Target, a YggU-like protein from Sordariomycetes: MSARALWYVAATKKSAKNILYMHCNVKPGASKNREGITSVNDEAVEICVAAQAREGEANKAVIRVLSEVLDLPKSDLQITQGLKSRNKTVAAVGSWVNSGEEECLKRARECLDKAMENS

Starting binder, a nanobody (VHH): DVQLVESGGGLVQPGGSLRLSCAASGFTFSINNWGWFRQAPGKEREFIGAINLRLDIEFYAVSEKGRFTISRDNSKNTLYLQMNSLRPEDTAVYYCAAADDNIGDDDDDNYWGQGTLVTVSS

Modelled complex:
Amino acid sequence: MSARALWYVAATKKSAKNILYMHCNVKPGASKNREGITSVNDEAVEICVAAQAREGEANKAVIRVLSEVLDLPKSDLQITQGLKSRNKTVAAVGSWVNSGEEECLKRARECLDKAMENS
Amino acid sequence: DVQLVESGGGLVQPGGSLRLSCAASGFTFSINNWGWFRQAPGKEREFIGAINLRLDIEFYAVSEKGRFTISRDNSKNTLYLQMNSLRPEDTAVYYCAAADDNIGDDDDDNYWGQGTLVTVSS
């Protein structure tokens, strides 16, 4: 059981990709809301998405928000848990995710924190 | 056109095993998710698991409890679902699905196969 918002899995000889995982808590926004990061705490990244989202549309919105915030292509992001749940796990690869565990986690947190300030 | 054709369904006794196949054709380069769902009578369609073809990661719904394994054979363009320790509650129509981005349950963006019936009964 993970209580962490962000964690990293390093590449192995069988898996060539370093992966950043994010635990996200997703809620629909009101009509005045904008999609975005609302907070980052020890256990989750809190994300607000558009109010009319069906489960598939909510998933697309989560990926769109994270892609923009993290400056990663949507194709480098995957929801791996919680397709029908407000609690989702998202995997990210590529780009700066490959800069090593400590730097990856630091940059991910900085991007998320900045997104909160700009919303 | 993207086409998905499931096969391998049938009648099996509790505790048995079954391997489903999904033969694919016409995948565009944007197809990143390829996976399995099922729908029992009177229930909503339920995600089982998928592979992300770009990230090369497999992921599964928590509810399947490790009894199901997804694999693929690129030379045959085929996805497999190995089901072990089958129970009567696993009786359902099993669907293969593919998606450009993230795989959804009933999303119009998913491509769906016709389904194959698995019946687990004494």

The site centers on the target strand running from L77 to Q81, with its flanking loops and a nearby helix. In the starting complex, binder residues N33 (CDR1), N52 (CDR2) and N102 (CDR3) all hydrogen-bond to target Q78. In CDR2, binder F59 lies against target Q78 and T80, and binder L55 against target D76 and V93. Numbering is sequential along each chain and follows no antibody scheme.

Nothing here is measured in a laboratory: structures and outcomes alike are computed. Each candidate carries substitutions in the binder and is compared with the parent sequence, the best design up to that point.

## Candidate 1: L55I

Relative to the parent sequence, L55I is predicted to make the nanobody a better binder. Isoleucine rests against target D76 and V93 just as leucine does, so the contacts do not explain the gain. The substitution is carried forward.

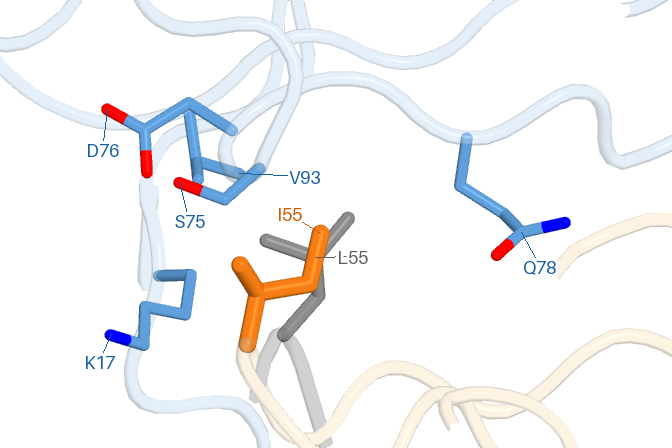
L55I beside target D76 and V93, with the old side chain in gray, the new one in orange and target residues in blue. Only one of the repeated predictions is pictured each time, with dashes for its possible hydrogen bonds; only those that persist from model to model count as bonds in the text.

## Candidate 2: N52F

With N52F, the predicted outcome for binding is a steep decline. The ring touches target Q78 but cannot replace the asparagine's hydrogen bond to it, which suggests that contact alone is insufficient here. The parent sequence is retained.

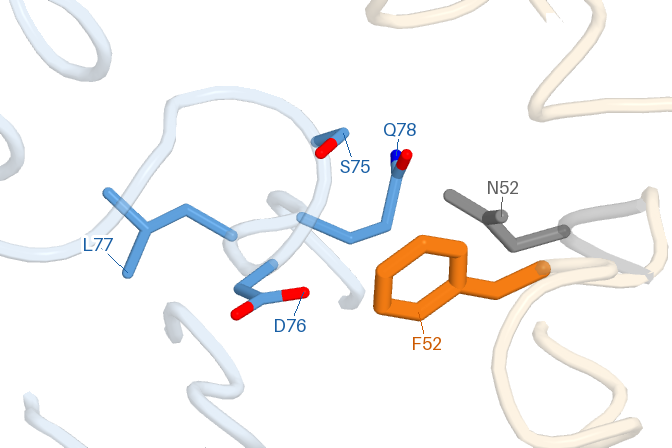
N52F with target S75, D76, L77 and Q78.

## Candidate 3: N33Y

The prediction is that N33Y weakens binding. The hydrogen bond to target Q78 gives way to a glancing contact and the binder shifts, possibly because tyrosine is too large to place its polar group where the amide sits. N33 is kept.

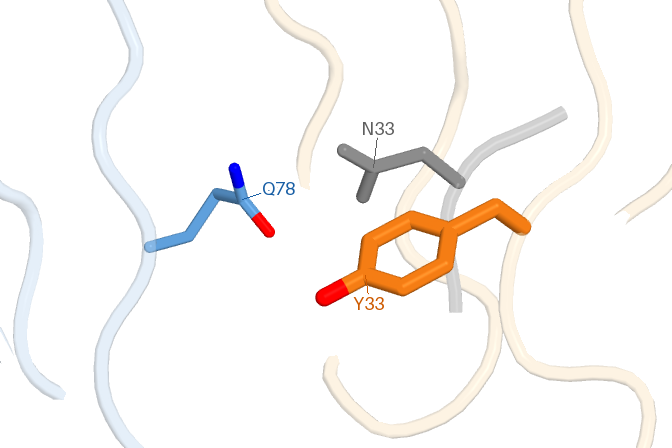
N33Y with target Q78.

## Candidate 4: D101E

D101E leaves predicted binding about level with the parent sequence. In CDR3, aspartate only grazes target Q78, and the longer glutamate brushes target K74, S75 and Q78. Neither appears to contribute much, and the substitution is not adopted.

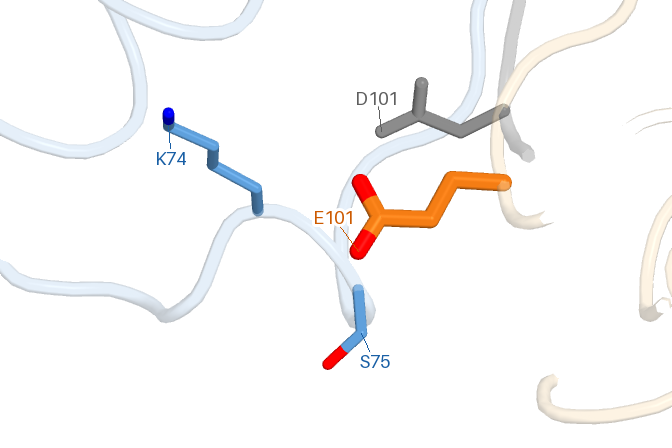
D101E near target K74 and S75, with the old binder overlaid on the new pose.

## Candidate 5: I55S

Compared with the parent sequence, I55S gives a poorer predicted binder. The small serine gives up the packing against target D76 and V93, keeping only a faint contact with the latter. The binder also moves, and its N52 loses the hydrogen bond to target Q78. The parent sequence stands.

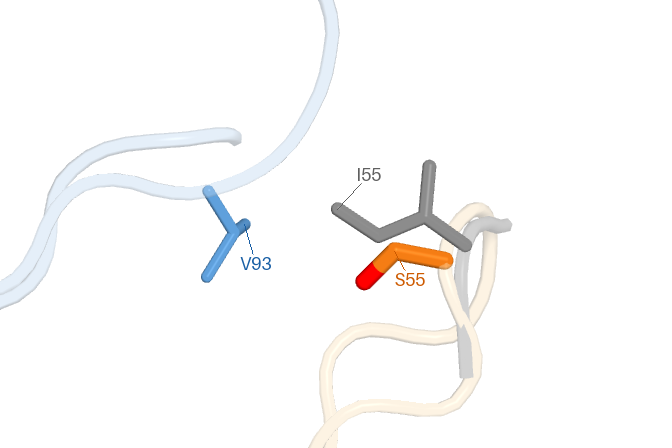
I55S near target V93, with the old binder overlaid on the new pose.

## Candidate 6: N33R

When N33R is introduced, the expected result is a large decline in binding. No reliable pose emerges, so the new contacts are unknown. A long, charged arginine is plausibly a poor replacement for the short amide that bonds to target Q78. The candidate is dropped.

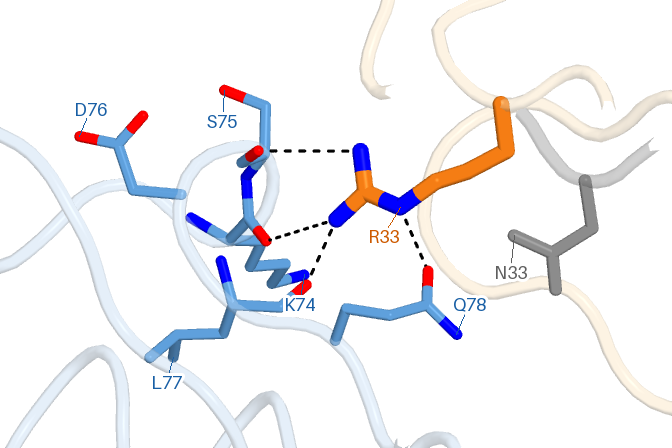
N33R with target residues K74 through Q78.

## Candidate 7: N52K and D106E

Together, N52K and D106E are expected to weaken binding greatly. In a shifted pose, binder K52 bonds to the backbone of target S75 and L77 instead of to Q78. Binder position 106, previously without a stable contact, now puts a negative charge near target E55. Either change could be responsible, and neither is kept.

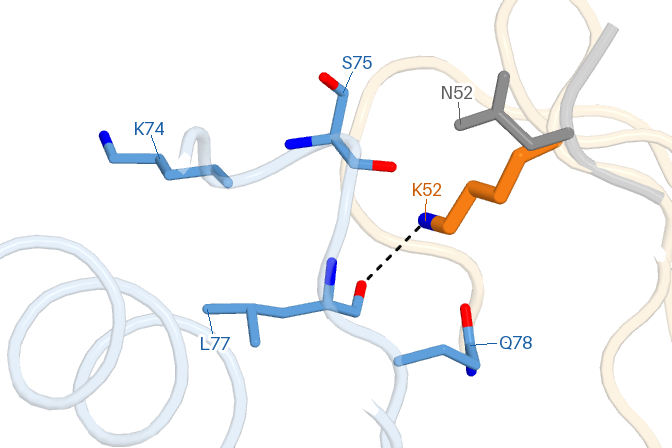
N52K with target K74, S75, L77 and Q78, with the old binder overlaid on the new pose.

## Candidate 8: N102V

With N102V, computed binding is essentially flat against the parent sequence. Binder N102 holds no stable contact in this comparison, despite its hydrogen bonds in the starting complex, while valine lies against target N59. Those bonds may be too intermittent for their loss to matter. The parent sequence is unchanged.

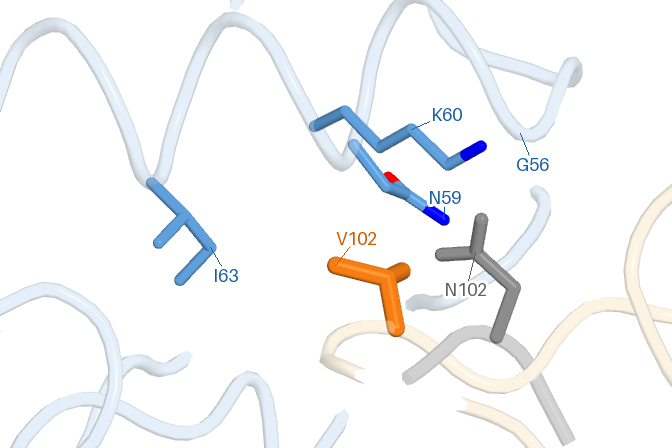
N102V with target G56, N59, K60 and I63.

## Candidate 9: I55W

Relative to the parent sequence, I55W makes a better predicted binder. Isoleucine covers target D76 and V93, whereas tryptophan also reaches target K17, L77, Q78 and A91. The broad indole probably buries a patch that smaller side chains leave partly exposed. Elsewhere, binder framework residue E44 gains a salt bridge to target K84. W55 is carried forward.

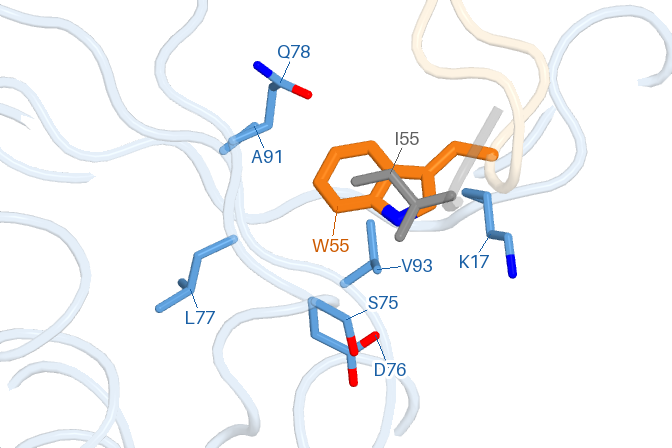
I55W with target K17, D76, L77, Q78, A91 and V93.

## Candidate 10: I57L and N102Q

With I57L and N102Q, the modelled outcome for binding is an improvement. In CDR2, L57 keeps the isoleucine's contact with target I19 but loses that with target K17. Binder N102 here bonds to target Q78 and the backbone of L77 and I79. Glutamine, one methylene longer, preserves these bonds and also reaches target I63.

Binder D106 additionally gains a salt bridge to target R54. The benefit cannot be assigned to either substitution alone, and both enter the parent sequence.

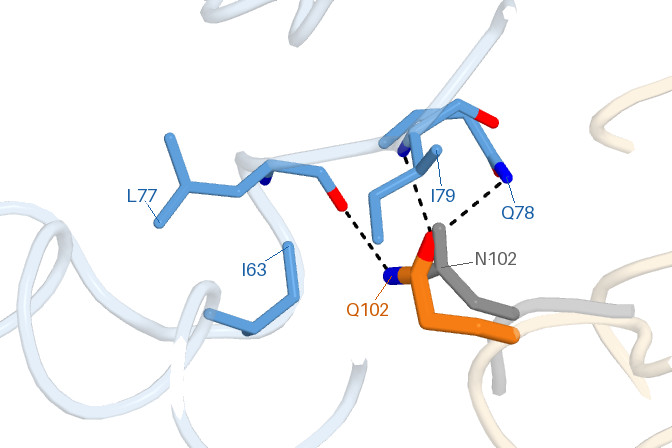
N102Q with target I63, L77, Q78 and I79.

## Candidate 11: N52S

The expectation is that N52S weakens binding. Serine scarcely reaches target Q78, and the asparagine's hydrogen bond is lost. Polarity alone therefore seems insufficient without the length to deliver it. N52 is kept.

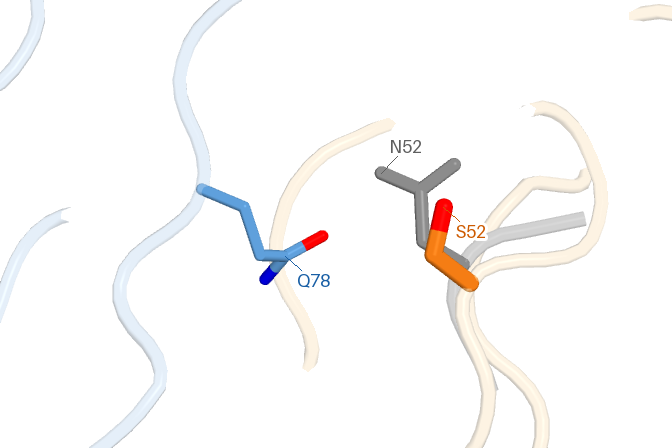
N52S with target Q78.

## Candidate 12: F59Q

F59Q takes predicted binding far below that of the parent sequence. Phenylalanine lies across target Q78 and T80, while glutamine holds only T80. A flexible polar chain probably cannot cover the strand as a flat ring does. The substitution is discarded.

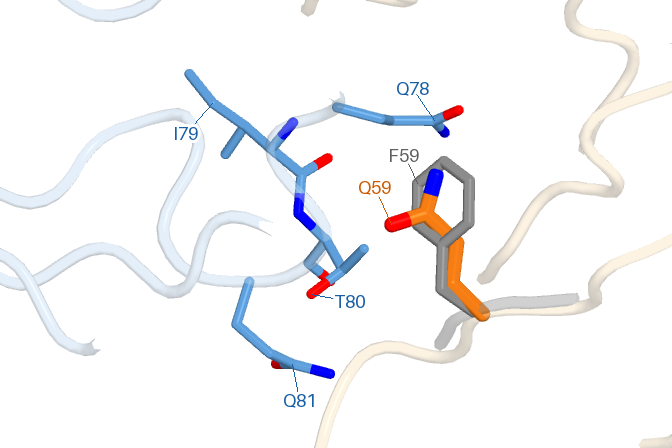
F59Q with target Q78, I79, T80 and Q81.

## Candidate 13: N52P and F59L

Compared with the parent sequence, N52P with F59L gives a much poorer predicted binder. The complex cannot be placed with confidence. Proline lacks the amide that bonds to target Q78 and may distort CDR2, and leucine lacks the ring that covers target Q78 and T80, but their effects cannot be separated. Neither is retained.

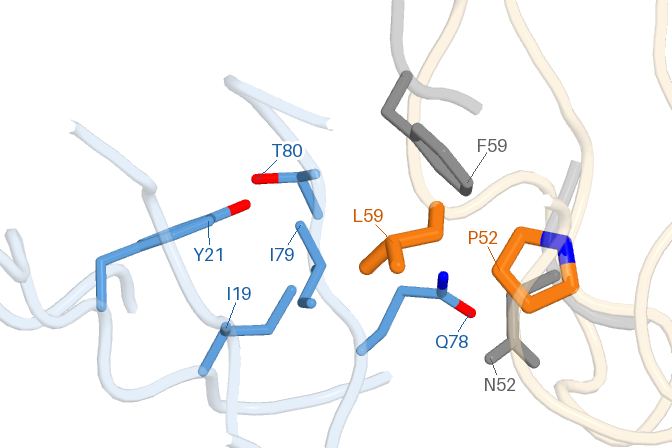
F59L and N52P with target I19, Y21, Q78, I79 and T80, with the candidate overlaid on the earlier design's pose.

## Candidate 14: Q102I

When Q102I is introduced, the computed result is a decline in binding. Isoleucine still meets target I63 but forfeits the hydrogen bonds to target Q78 and the backbone of L77 and I79. The contrast with the neutral N102V suggests that glutamine's bonds are steadier than asparagine's. Q102 stays.

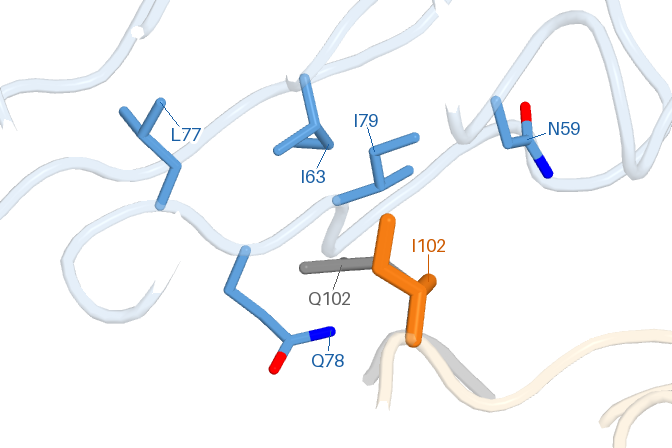
Q102I with target N59, I63, L77, Q78 and I79.

## Candidate 15: W55N and D106Y

W55N and D106Y together are predicted to weaken binding sharply. The tryptophan's broad packing is reduced to a hydrogen bond with target D76. Binder Y106 lies against target E55 and K84 but cannot form the aspartate's salt bridge to target R54. The binder shifts, and its N33 releases target Q78. Both substitutions may contribute, and both are dropped.

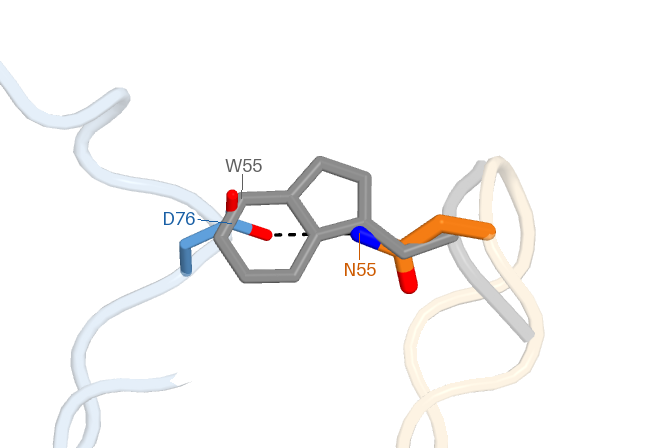
W55N near target D76, with the old binder overlaid on the new pose.

## Candidate 16: F59I and I103M

With F59I and I103M, modelled binding is down steeply from the parent sequence. Binder I59 still contacts target Q78 and T80. In CDR3, M103 firms up a marginal contact with target L83 and bonds through its backbone to target N59. These contacts do not account for the decline, although loss of the ring may matter. The parent sequence is retained.

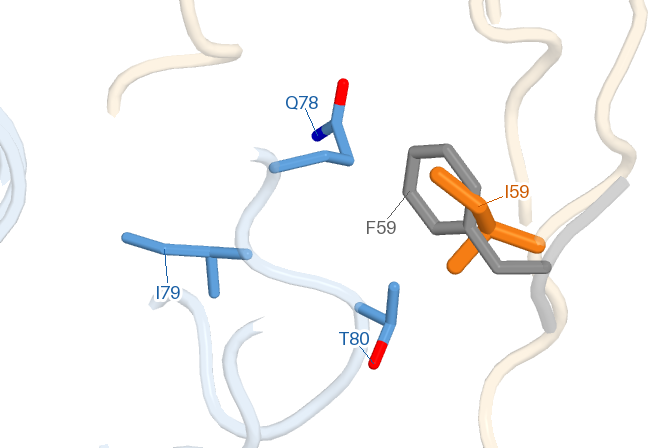
F59I with target Q78, I79 and T80.

## Candidate 17: N52Y and D108W

Relative to the parent sequence, N52Y with D108W is expected to make a far poorer binder. Tyrosine leans on target Q78 but moves the hydrogen bond to the backbone of target S75. Binder W108 finds no lasting contact to replace the aspartate's salt bridge with target R54. Either loss could explain the result, and neither substitution is kept.

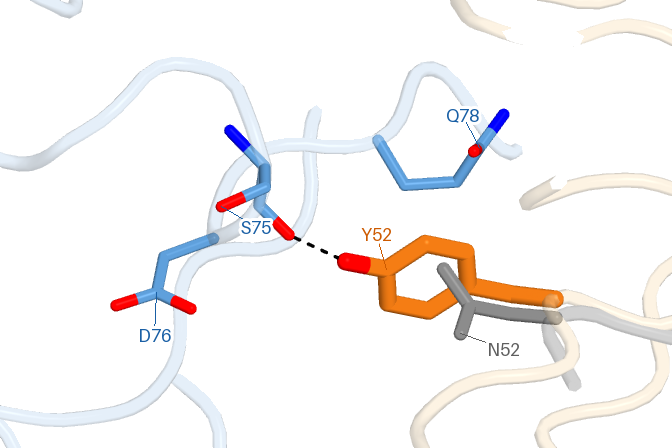
N52Y with target S75, D76 and Q78.

## Candidate 18: N33Y and W55I

With N33Y and W55I, the predicted outcome for binding is a large decline. Y33 again loses the hydrogen bond to target Q78, and I55 covers only target K17 and V93 from the tryptophan's patch. The binder shifts, breaking framework bonds to target Q81 and K84. Earlier single substitutions favor N33 over tyrosine and W55 over isoleucine, so both probably contribute. The parent sequence stands.

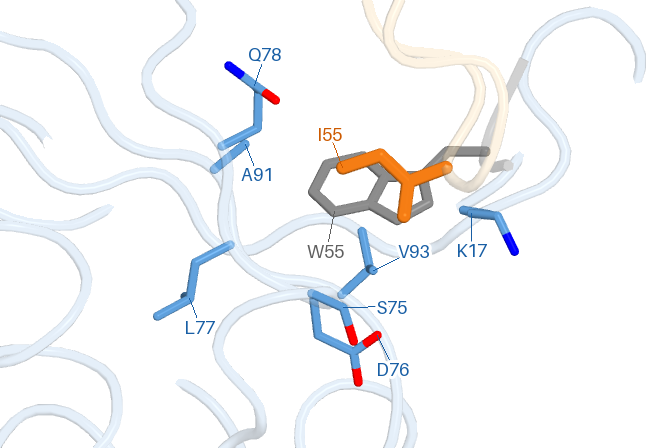
W55I with target K17, D76, L77, Q78, A91 and V93.

## The final design

The best design is candidate 10, which differs from the start by L55W, I57L and N102Q. It is predicted to bind far better than the starting nanobody, and its interface is modelled with confidence.

Final sequence: DVQLVESGGGLVQPGGSLRLSCAASGFTFSINNWGWFRQAPGKEREFIGAINLRWDLEFYAVSEKGRFTISRDNSKNTLYLQMNSLRPEDTAVYYCAAADDQIGDDDDDNYWGQGTLVTVSS

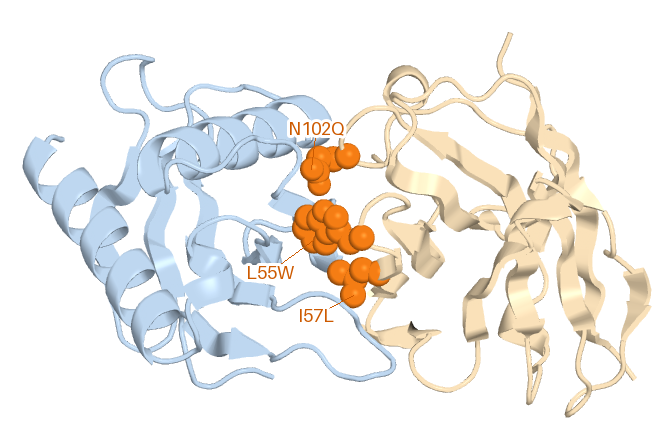
The final complex, with the target in pale blue, the binder in pale orange and the side chains that differ from the start as orange spheres.

## What the target wants from a binder

The predictions favor amide side chains around target Q78: asparagine at binder positions 33 and 52, and glutamine at 102, where it also bonds to the strand's backbone and touches target I63. Beside them, they favor aromatic cover, with tryptophan at binder position 55 over the patch around target D76, A91 and V93, and phenylalanine at binder position 59 across target Q78 and T80. Binder L57 rests on target I19, though its own contribution is untested.

The favored design also pairs acidic residues with the target's basic ones: binder E44 and D105 with target K84, and binder D106 and D108 with target R54. No candidate isolates the value of these salt bridges.

The predictions argue against bulky replacements at binder positions 33 and 52, a shorter side chain at 52, small polar residues at 55, removal of the ring at 59, and a purely hydrophobic replacement for Q102.